The starting design is a 94-residue minibinder that lays two helices, a sheet and adjoining loops against a largely helical surface of its target, a bacterial EAL domain-containing protein.

Target sequence: MQIKVEVSDELAMRLSSLQEQLPQILELGLREWSADVQSGFSGLADVLEFLANLPTPEEILALKPSEALQQHINNLLEKNRTVGLTPEEERSWQQYEYVEHLVRVAKAKALLKLKEAKE

Starting design: MTEEELEDMKLYRAVLEAMGVEVISTERRDVYNKKGNVVALLVTAIIKYNGKTLKGSYRKLLKPGQVLSEEELEYYDLRAQVAVLLGTIPVEEQ

The two are predicted to dock like this:
């Protein structure tokens, strides 16, 4: 399947000698773009995988919710004020509350560890 | 309140003390829907930490007719204060 895109003259020149590598370059670019858009945690599985890598206290304190998760939560808050949540949306909120709880407690403990280490 | 929540309160107090956080204010407000029913508790905390004044708001969704005890309200006050300190909710520097 072929895809057509318009690119700058500069980019076209840089790509002109890399035509056979374009599929691999695009795959790498999609991975990088996807990681950048989904940076931060999005749910329970992300947080559990992160914690399983045995992060340092500093890495734990740097963890933040993804923009997609924040937008989803803001949408649930607005629906709760207006039309109310469906049972599915209530489960989604409860899962979010559990994830935020885990992150909050993990960060609190990480902060105390860093404080004790400097004393 | 659960035993876990009580243990979390001890943790939050320890964090606030260890980091030298000054709690400037913690305000609670009810959030209403269009029908006039309370649907959430909004807790706004302002703290001073490391020479900076930080503000943030935590929202707890409430079931219809849910009434929180004084102990539960204190728990959410502490959650909001710690959430502002740790940046688990949006935080604004004053």
């Amino acid at each position: 399947m072929q895809i057509k895109v318009e690119v700058s003259d500069e980019l076209a020149m840089r790509l002109s000698s890399l035509q056979e590598q374009l599929p691999q370059i695009l795959e790498l670019g999609l991975r990088e773009w996807s990681a950048d858009v989904q940076s931060g945690f999005s749910g329970l599985a992300d947080v559990l995988e992160f914690l399983a890598n045995l992060p340092t206290p500093e890495e734990i304190l740097a963890l933040k919710p993804s923009e997609a998760l924040q937008q989803h939560i803001n949408n649930l808050l607005e629906k709760n004020r207006t039309v109310g949540l469906t049972p599915e949306e209530e489960r989604s909120w409860q899962q979010y509350e559990y994830v935020e709880h885990l992150v909050r407690v993990a960060k609190a403990k990480a902060l105390l560890k860093l404080k004790e280490a400097k004393e | 309140m659960t035993e876990e929540e009580l243990e979390d309160m001890k943790l939050y107090r320890a964090v606030l003390e260890a980091m030298g956080v000054e709690v400037i204010s913690t305000e609670r407000r009810d959030v209403y829907n269009k029908k006039g029913n309370v649907v959430a508790l909004l807790v706004t905390a302002i703290i001073k930490y490391n020479g900076k004044t930080l503000k943030g708001s935590y929202r707890k969704l409430l079931k219809p007719g849910q009434v929180l005890s004084e102990e539960e309200l204190e728990y959410y006050d502490l959650r909001a204060q710690v959430a502002v300190l740790l940046g688990t909710i949006p935080v604004e520097e004053q």

The binder's first helix rests L11, V15 and M19 along the stretch from target V105 to K115. Its second helix sets R79 against target R104, and L86 against target K107, A108 and L111. The sheet meets target L77, N80, R81 and W93. Residues belong to the binder unless marked as the target's.

However plausible, these structures and binding effects are computed, not measured. Each mutant is compared with the parent sequence, the best design up to that point.

## E4L and M19F

Should we worry that E4L and M19F, in the first helix, might spoil binding?

Result: Yes, binding is predicted to worsen. L4 cannot keep glutamate's hydrogen bond to target H101. F19 touches target L111 and K115 as methionine does, but L86 loses contact with target L111. Either substitution could be responsible, and neither is kept.

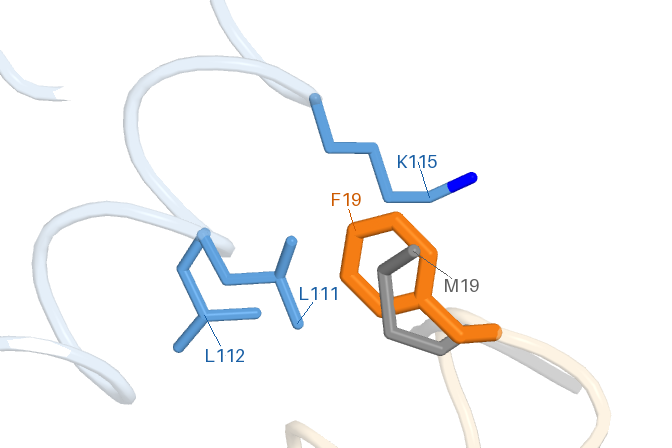
M19F beside target L111, L112 and K115, with the old side chain gray, the new one orange and target residues blue. Here and below, any dashes link polar atoms that lie close in one sampled model; the text goes by what most predictions agree on, which may be fewer bonds.

## R59E and L86F

What do R59E and L86F do to affinity?

Result: They raise predicted affinity, and this mutant becomes the parent sequence. On the third strand, E59 still lies against target L77 and adds a salt bridge to target R81, whose positive charge plausibly suits an acid. F86 touches the same residues as leucine. This pair alone cannot assign the credit.

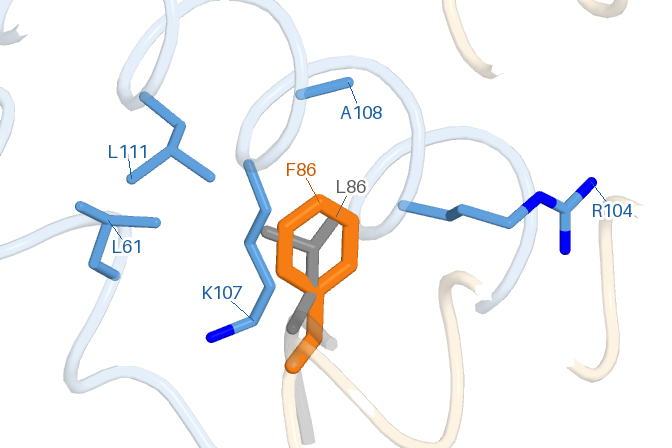
L86F among target L61, R104, K107, A108 and L111.

## K34L

With K34L in a loop, does the binder hold on any differently?

Result: Not really; the modelled hold is similar, so the parent sequence stays. Both side chains rest on target T82, suggesting that this contact needs no positive charge.

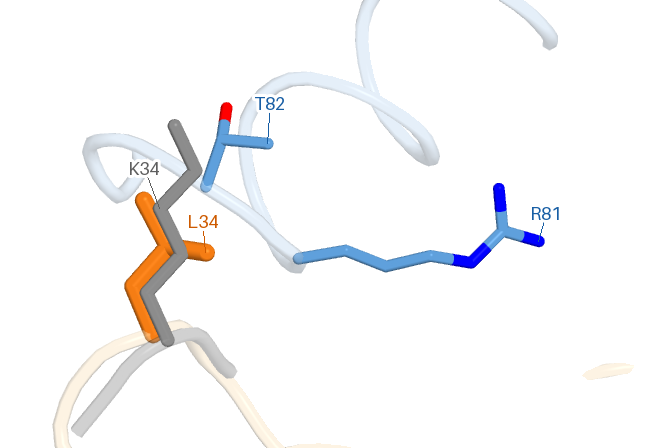
K34L beside target R81 and T82.

## V39M and R79Y

Does the binder attach better after V39M and R79Y?

Result: No, it is predicted to attach far less well. On the second strand, M39 loses valine's backbone hydrogen bond to target N80, a residue L61 also leaves. Y79 replaces the salt bridge to target E100 with hydrogen bonds and packing against target E100 and R104. A disturbed sheet or a poorly accommodated ring could explain the drop.

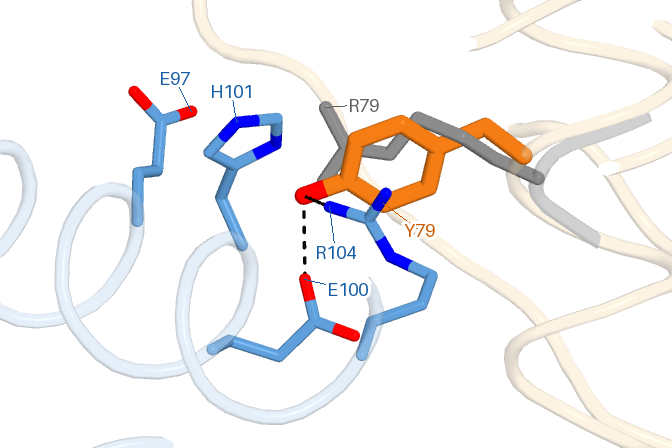
R79Y among target E97, E100, H101 and R104.

## N33T and E59Q

Does binding rise after N33T and E59Q?

Result: No, predicted binding falls. Loop residue 33 loses its contact with target R81, and neutral Q59 stays on target L77 but gives up the salt bridge. Loosening around target R81 is a likely cause, though contacts with target N80 also go.

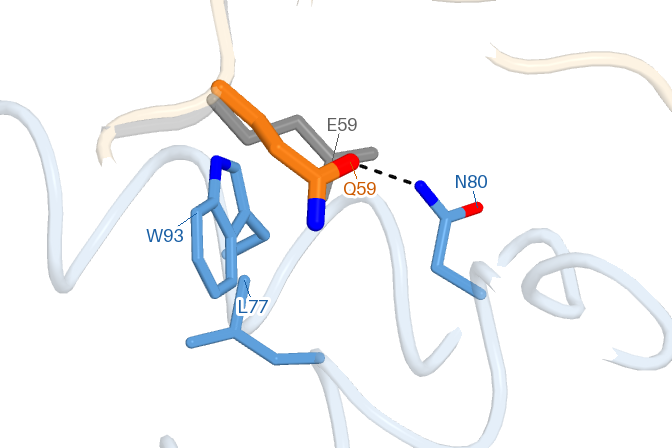
E59Q near target L77, N80 and W93, with the old binder overlaid on the new pose.

## Y12E and K34Q

Is there reason to fear Y12E together with K34Q?

Result: No, computed binding hardly moves, and the parent sequence stands. In the first helix, E12 trades tyrosine's hydrogen bond and packing with target R104 for a salt bridge, while R79 loses its bridge to target E100. These changes may cancel. Q34 keeps the contact with target T82.

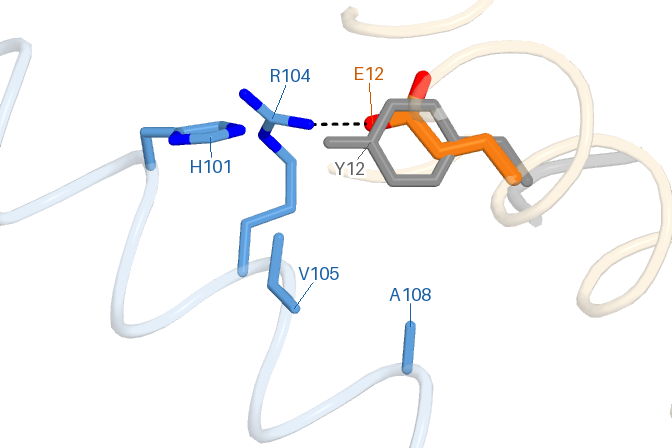
Y12E among target H101, R104, V105 and A108.

## E4Y

How does E4Y affect affinity?

Result: Predicted affinity holds steady. E4 only grazes target H101 in this parent sequence, and tyrosine finds no lasting partner, so little seems to be at stake.

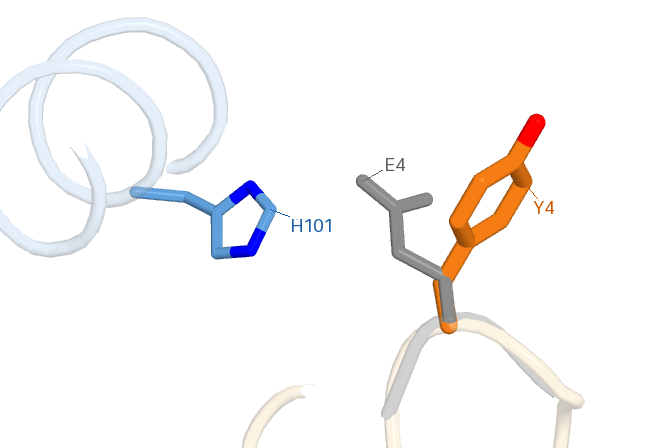
E4Y near target H101.

## A18S and E59R

If we swap in A18S and E59R, does the grip change?

Result: Not appreciably, in the prediction. Residue 18, in the first helix, only skims the target either way. R59 loses the bridge to target R81 but settles against target N80 and W93 and pairs with target E90, which may compensate. Neither substitution is kept.

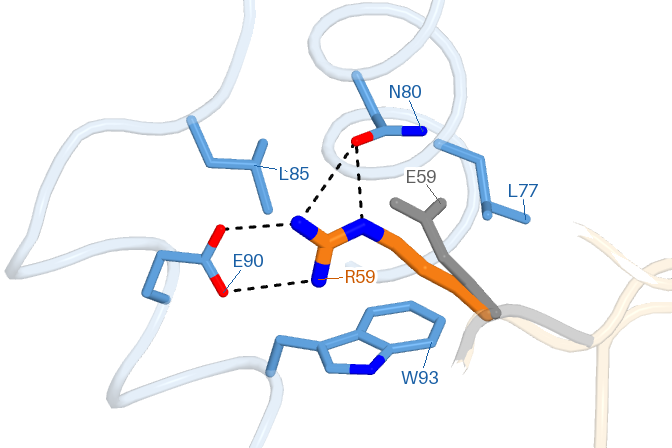
E59R near target L77, N80, L85, E90 and W93, with the old binder overlaid on the new pose.

## F86L

Does F86L make the binder attach better?

Result: Yes, predicted attachment improves, giving a new parent sequence. L86 keeps target K107 and A108 but leaves target L111, which L85 now touches, and M19 gains target K115. The smaller side chain may let its neighbors settle. Only R59E now separates this mutant from the start, so the earlier gain traces to that substitution.

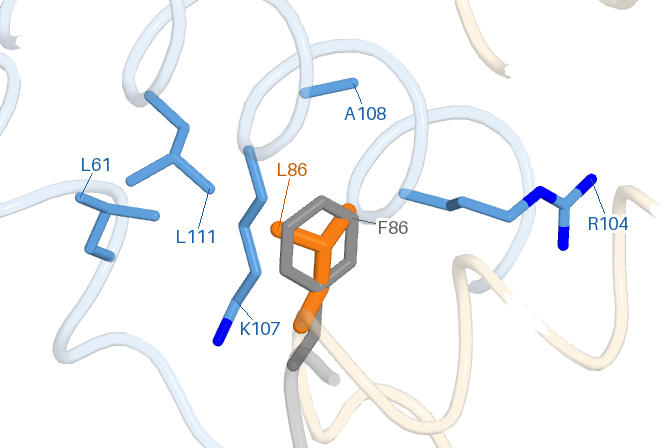
F86L among target L61, R104, K107, A108 and L111.

## E4N

Does binding go up with E4N?

Result: No, computed binding stays flat. E4 lies against target H101 here and asparagine does not, so that contact appears dispensable.

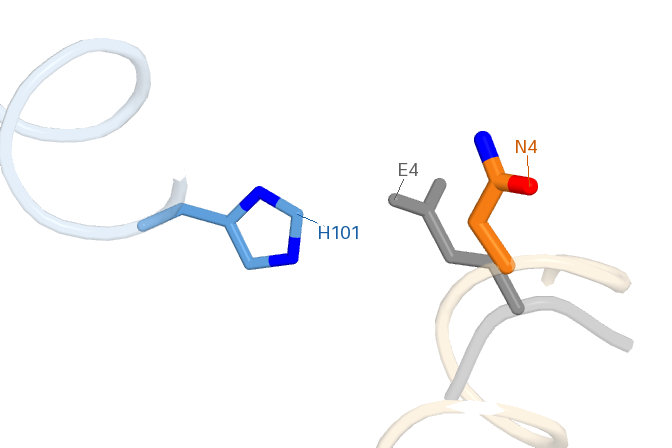
E4N near target H101.

## L86W and T88F

Might L86W and T88F damage binding?

Result: Yes, binding is predicted to weaken. W86 extends its contacts to target R104 and L111. In the following loop, F88 reaches target F41, P65 and V103 but sacrifices threonine's hydrogen bond to target E100, and M19 leaves target K115. The added bulk may cost more than the wider contact returns.

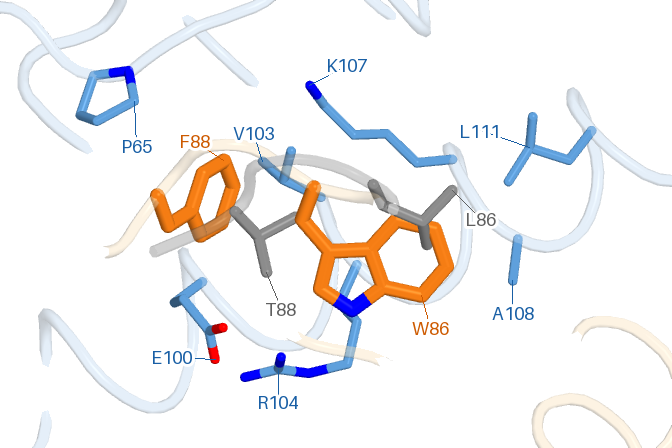
T88F and L86W among target P65, E100, V103, R104, K107, A108 and L111.

## E59M

What happens to affinity with E59M?

Result: Predicted affinity drops. Methionine keeps target L77 and adds target N80 and W93, but cannot form the salt bridge to target R81. This single substitution suggests that charge matters more here than extra packing.

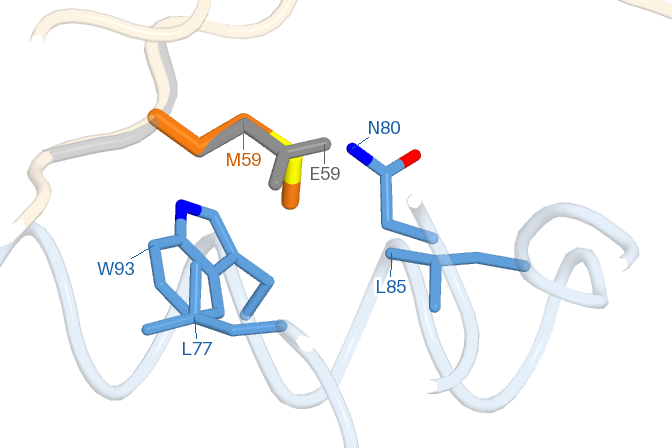
E59M near target L77, N80, L85 and W93, with the old binder overlaid on the new pose.

## D8I and E59R

Do D8I and E59R alter the binder's hold?

Result: Yes, the modelled hold loosens. In the first helix, I8 exchanges a hydrogen bond to target H101 for packing against target V105. R59 touches target L77 but loses the bridge to target R81, this time without pairing with target E90. Either loss may contribute.

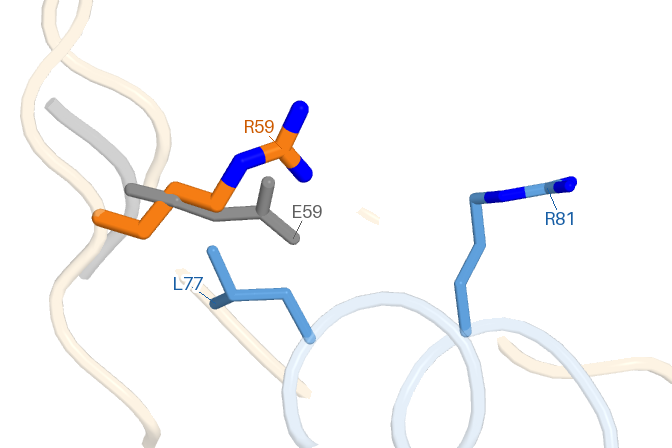
E59R beside target L77 and R81.

## E4D and K34I

Is attachment better after E4D and K34I?

Result: No, it is predicted to be about as before. D4 lets go of target H101, while I34 stays on target T82 and adds a hydrogen bond between its backbone and that of target R81. Neither is carried forward.

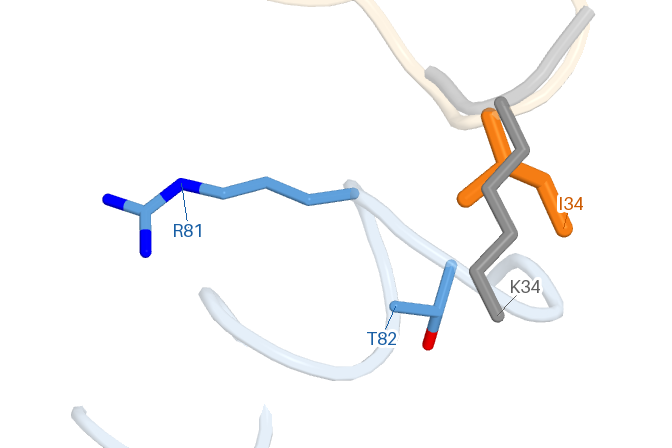
K34I beside target R81 and T82.

## L42E

Does L42E, on the second strand, increase binding?

Result: No, predicted binding stays level, probably because neither side chain makes lasting contact with the target.

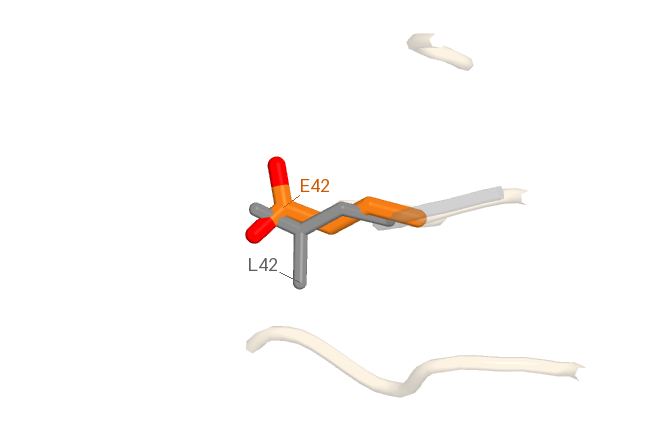
L42E, with no target residue close enough to draw.

## A14E and R79V

Should A14E and R79V make us nervous about binding?

Result: No, they are expected to enhance it, and both enter the parent sequence. In the first helix, E14 leans on target L112, which alanine only brushes. V79 gives up the salt bridge to target E100 but still touches target R104, now without a positive charge beside it, and V82 joins that contact. Relieved repulsion and added packing are both plausible causes.

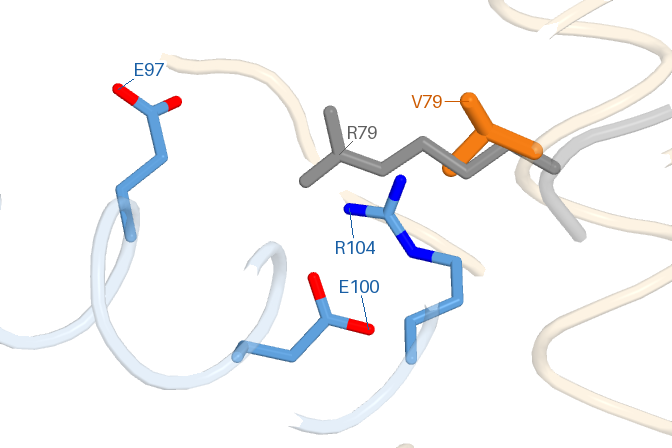
R79V near target E97, E100 and R104.

## D8N and E59H

Where do D8N and E59H take affinity?

Result: Down, according to the prediction. N8 loses the hydrogen bond to target H101, and H59 touches target L77 and W93 without bridging to target R81. This echoes D8I with E59R, though again the two effects cannot be separated.

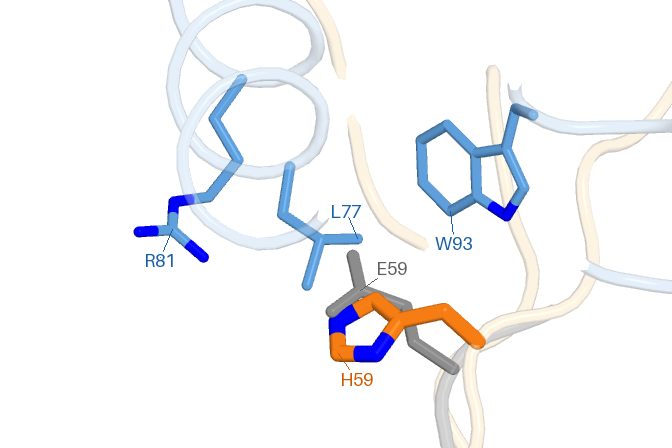
E59H among target L77, R81 and W93.

## N33D

Does the binder hold differently with N33D?

Result: Not really; the computed hold is much the same, and the parent sequence stays. Both side chains only brush target N80 and R81, and the new acid forms no salt bridge.

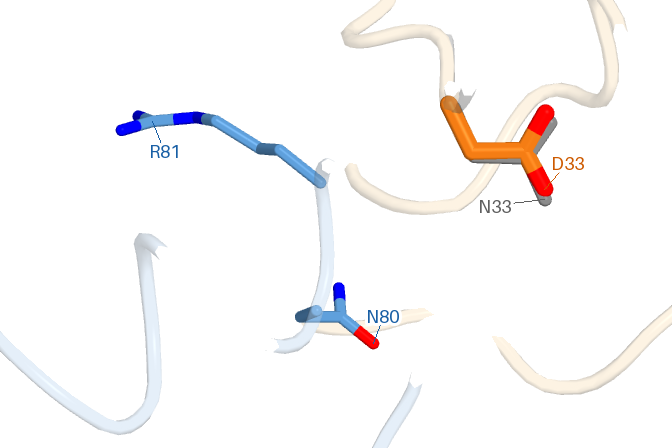
N33D near target N80 and R81.

## What the target wants

The best design overall carries A14E, R59E and R79V, and is predicted to bind far better than the start, with a confidently modelled interface.

Final design: MTEEELEDMKLYREVLEAMGVEVISTERRDVYNKKGNVVALLVTAIIKYNGKTLKGSYEKLLKPGQVLSEEELEYYDLVAQVAVLLGTIPVEEQ

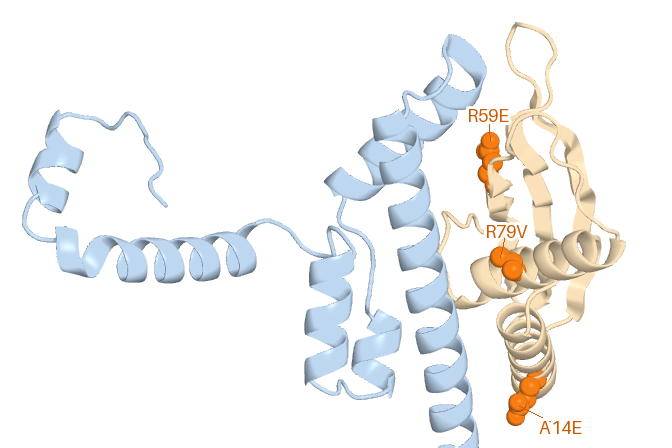
The final complex, with the target pale blue, the binder pale orange and side chains that differ from the start as orange spheres.

The predictions favor a nonpolar helical face, built from L11, V15, M19, L85 and L86, over target V105, A108, L111, L112 and the nearby lysines. Leucine does better than phenylalanine at 86. Around target R104, they favor Y12, V79 and V82, although an acid at 12 is tolerated and V79 is seen only together with E14.

On the sheet, the clearest preference is for glutamate at 59, paired with target R81, while V39 and L61 hold target N80. The small polar residues D8 and T88 supply hydrogen bonds to target H101 and E100, respectively. Positions 4, 33, 34 and 42 each accept some substitutions with little predicted effect.

The predictions argue against trading the acid at 59 for more packing. With less certainty, because the substitutions come in pairs, they also disfavor replacing D8, placing large aromatics at 19, 79 or 88, and putting methionine at 39.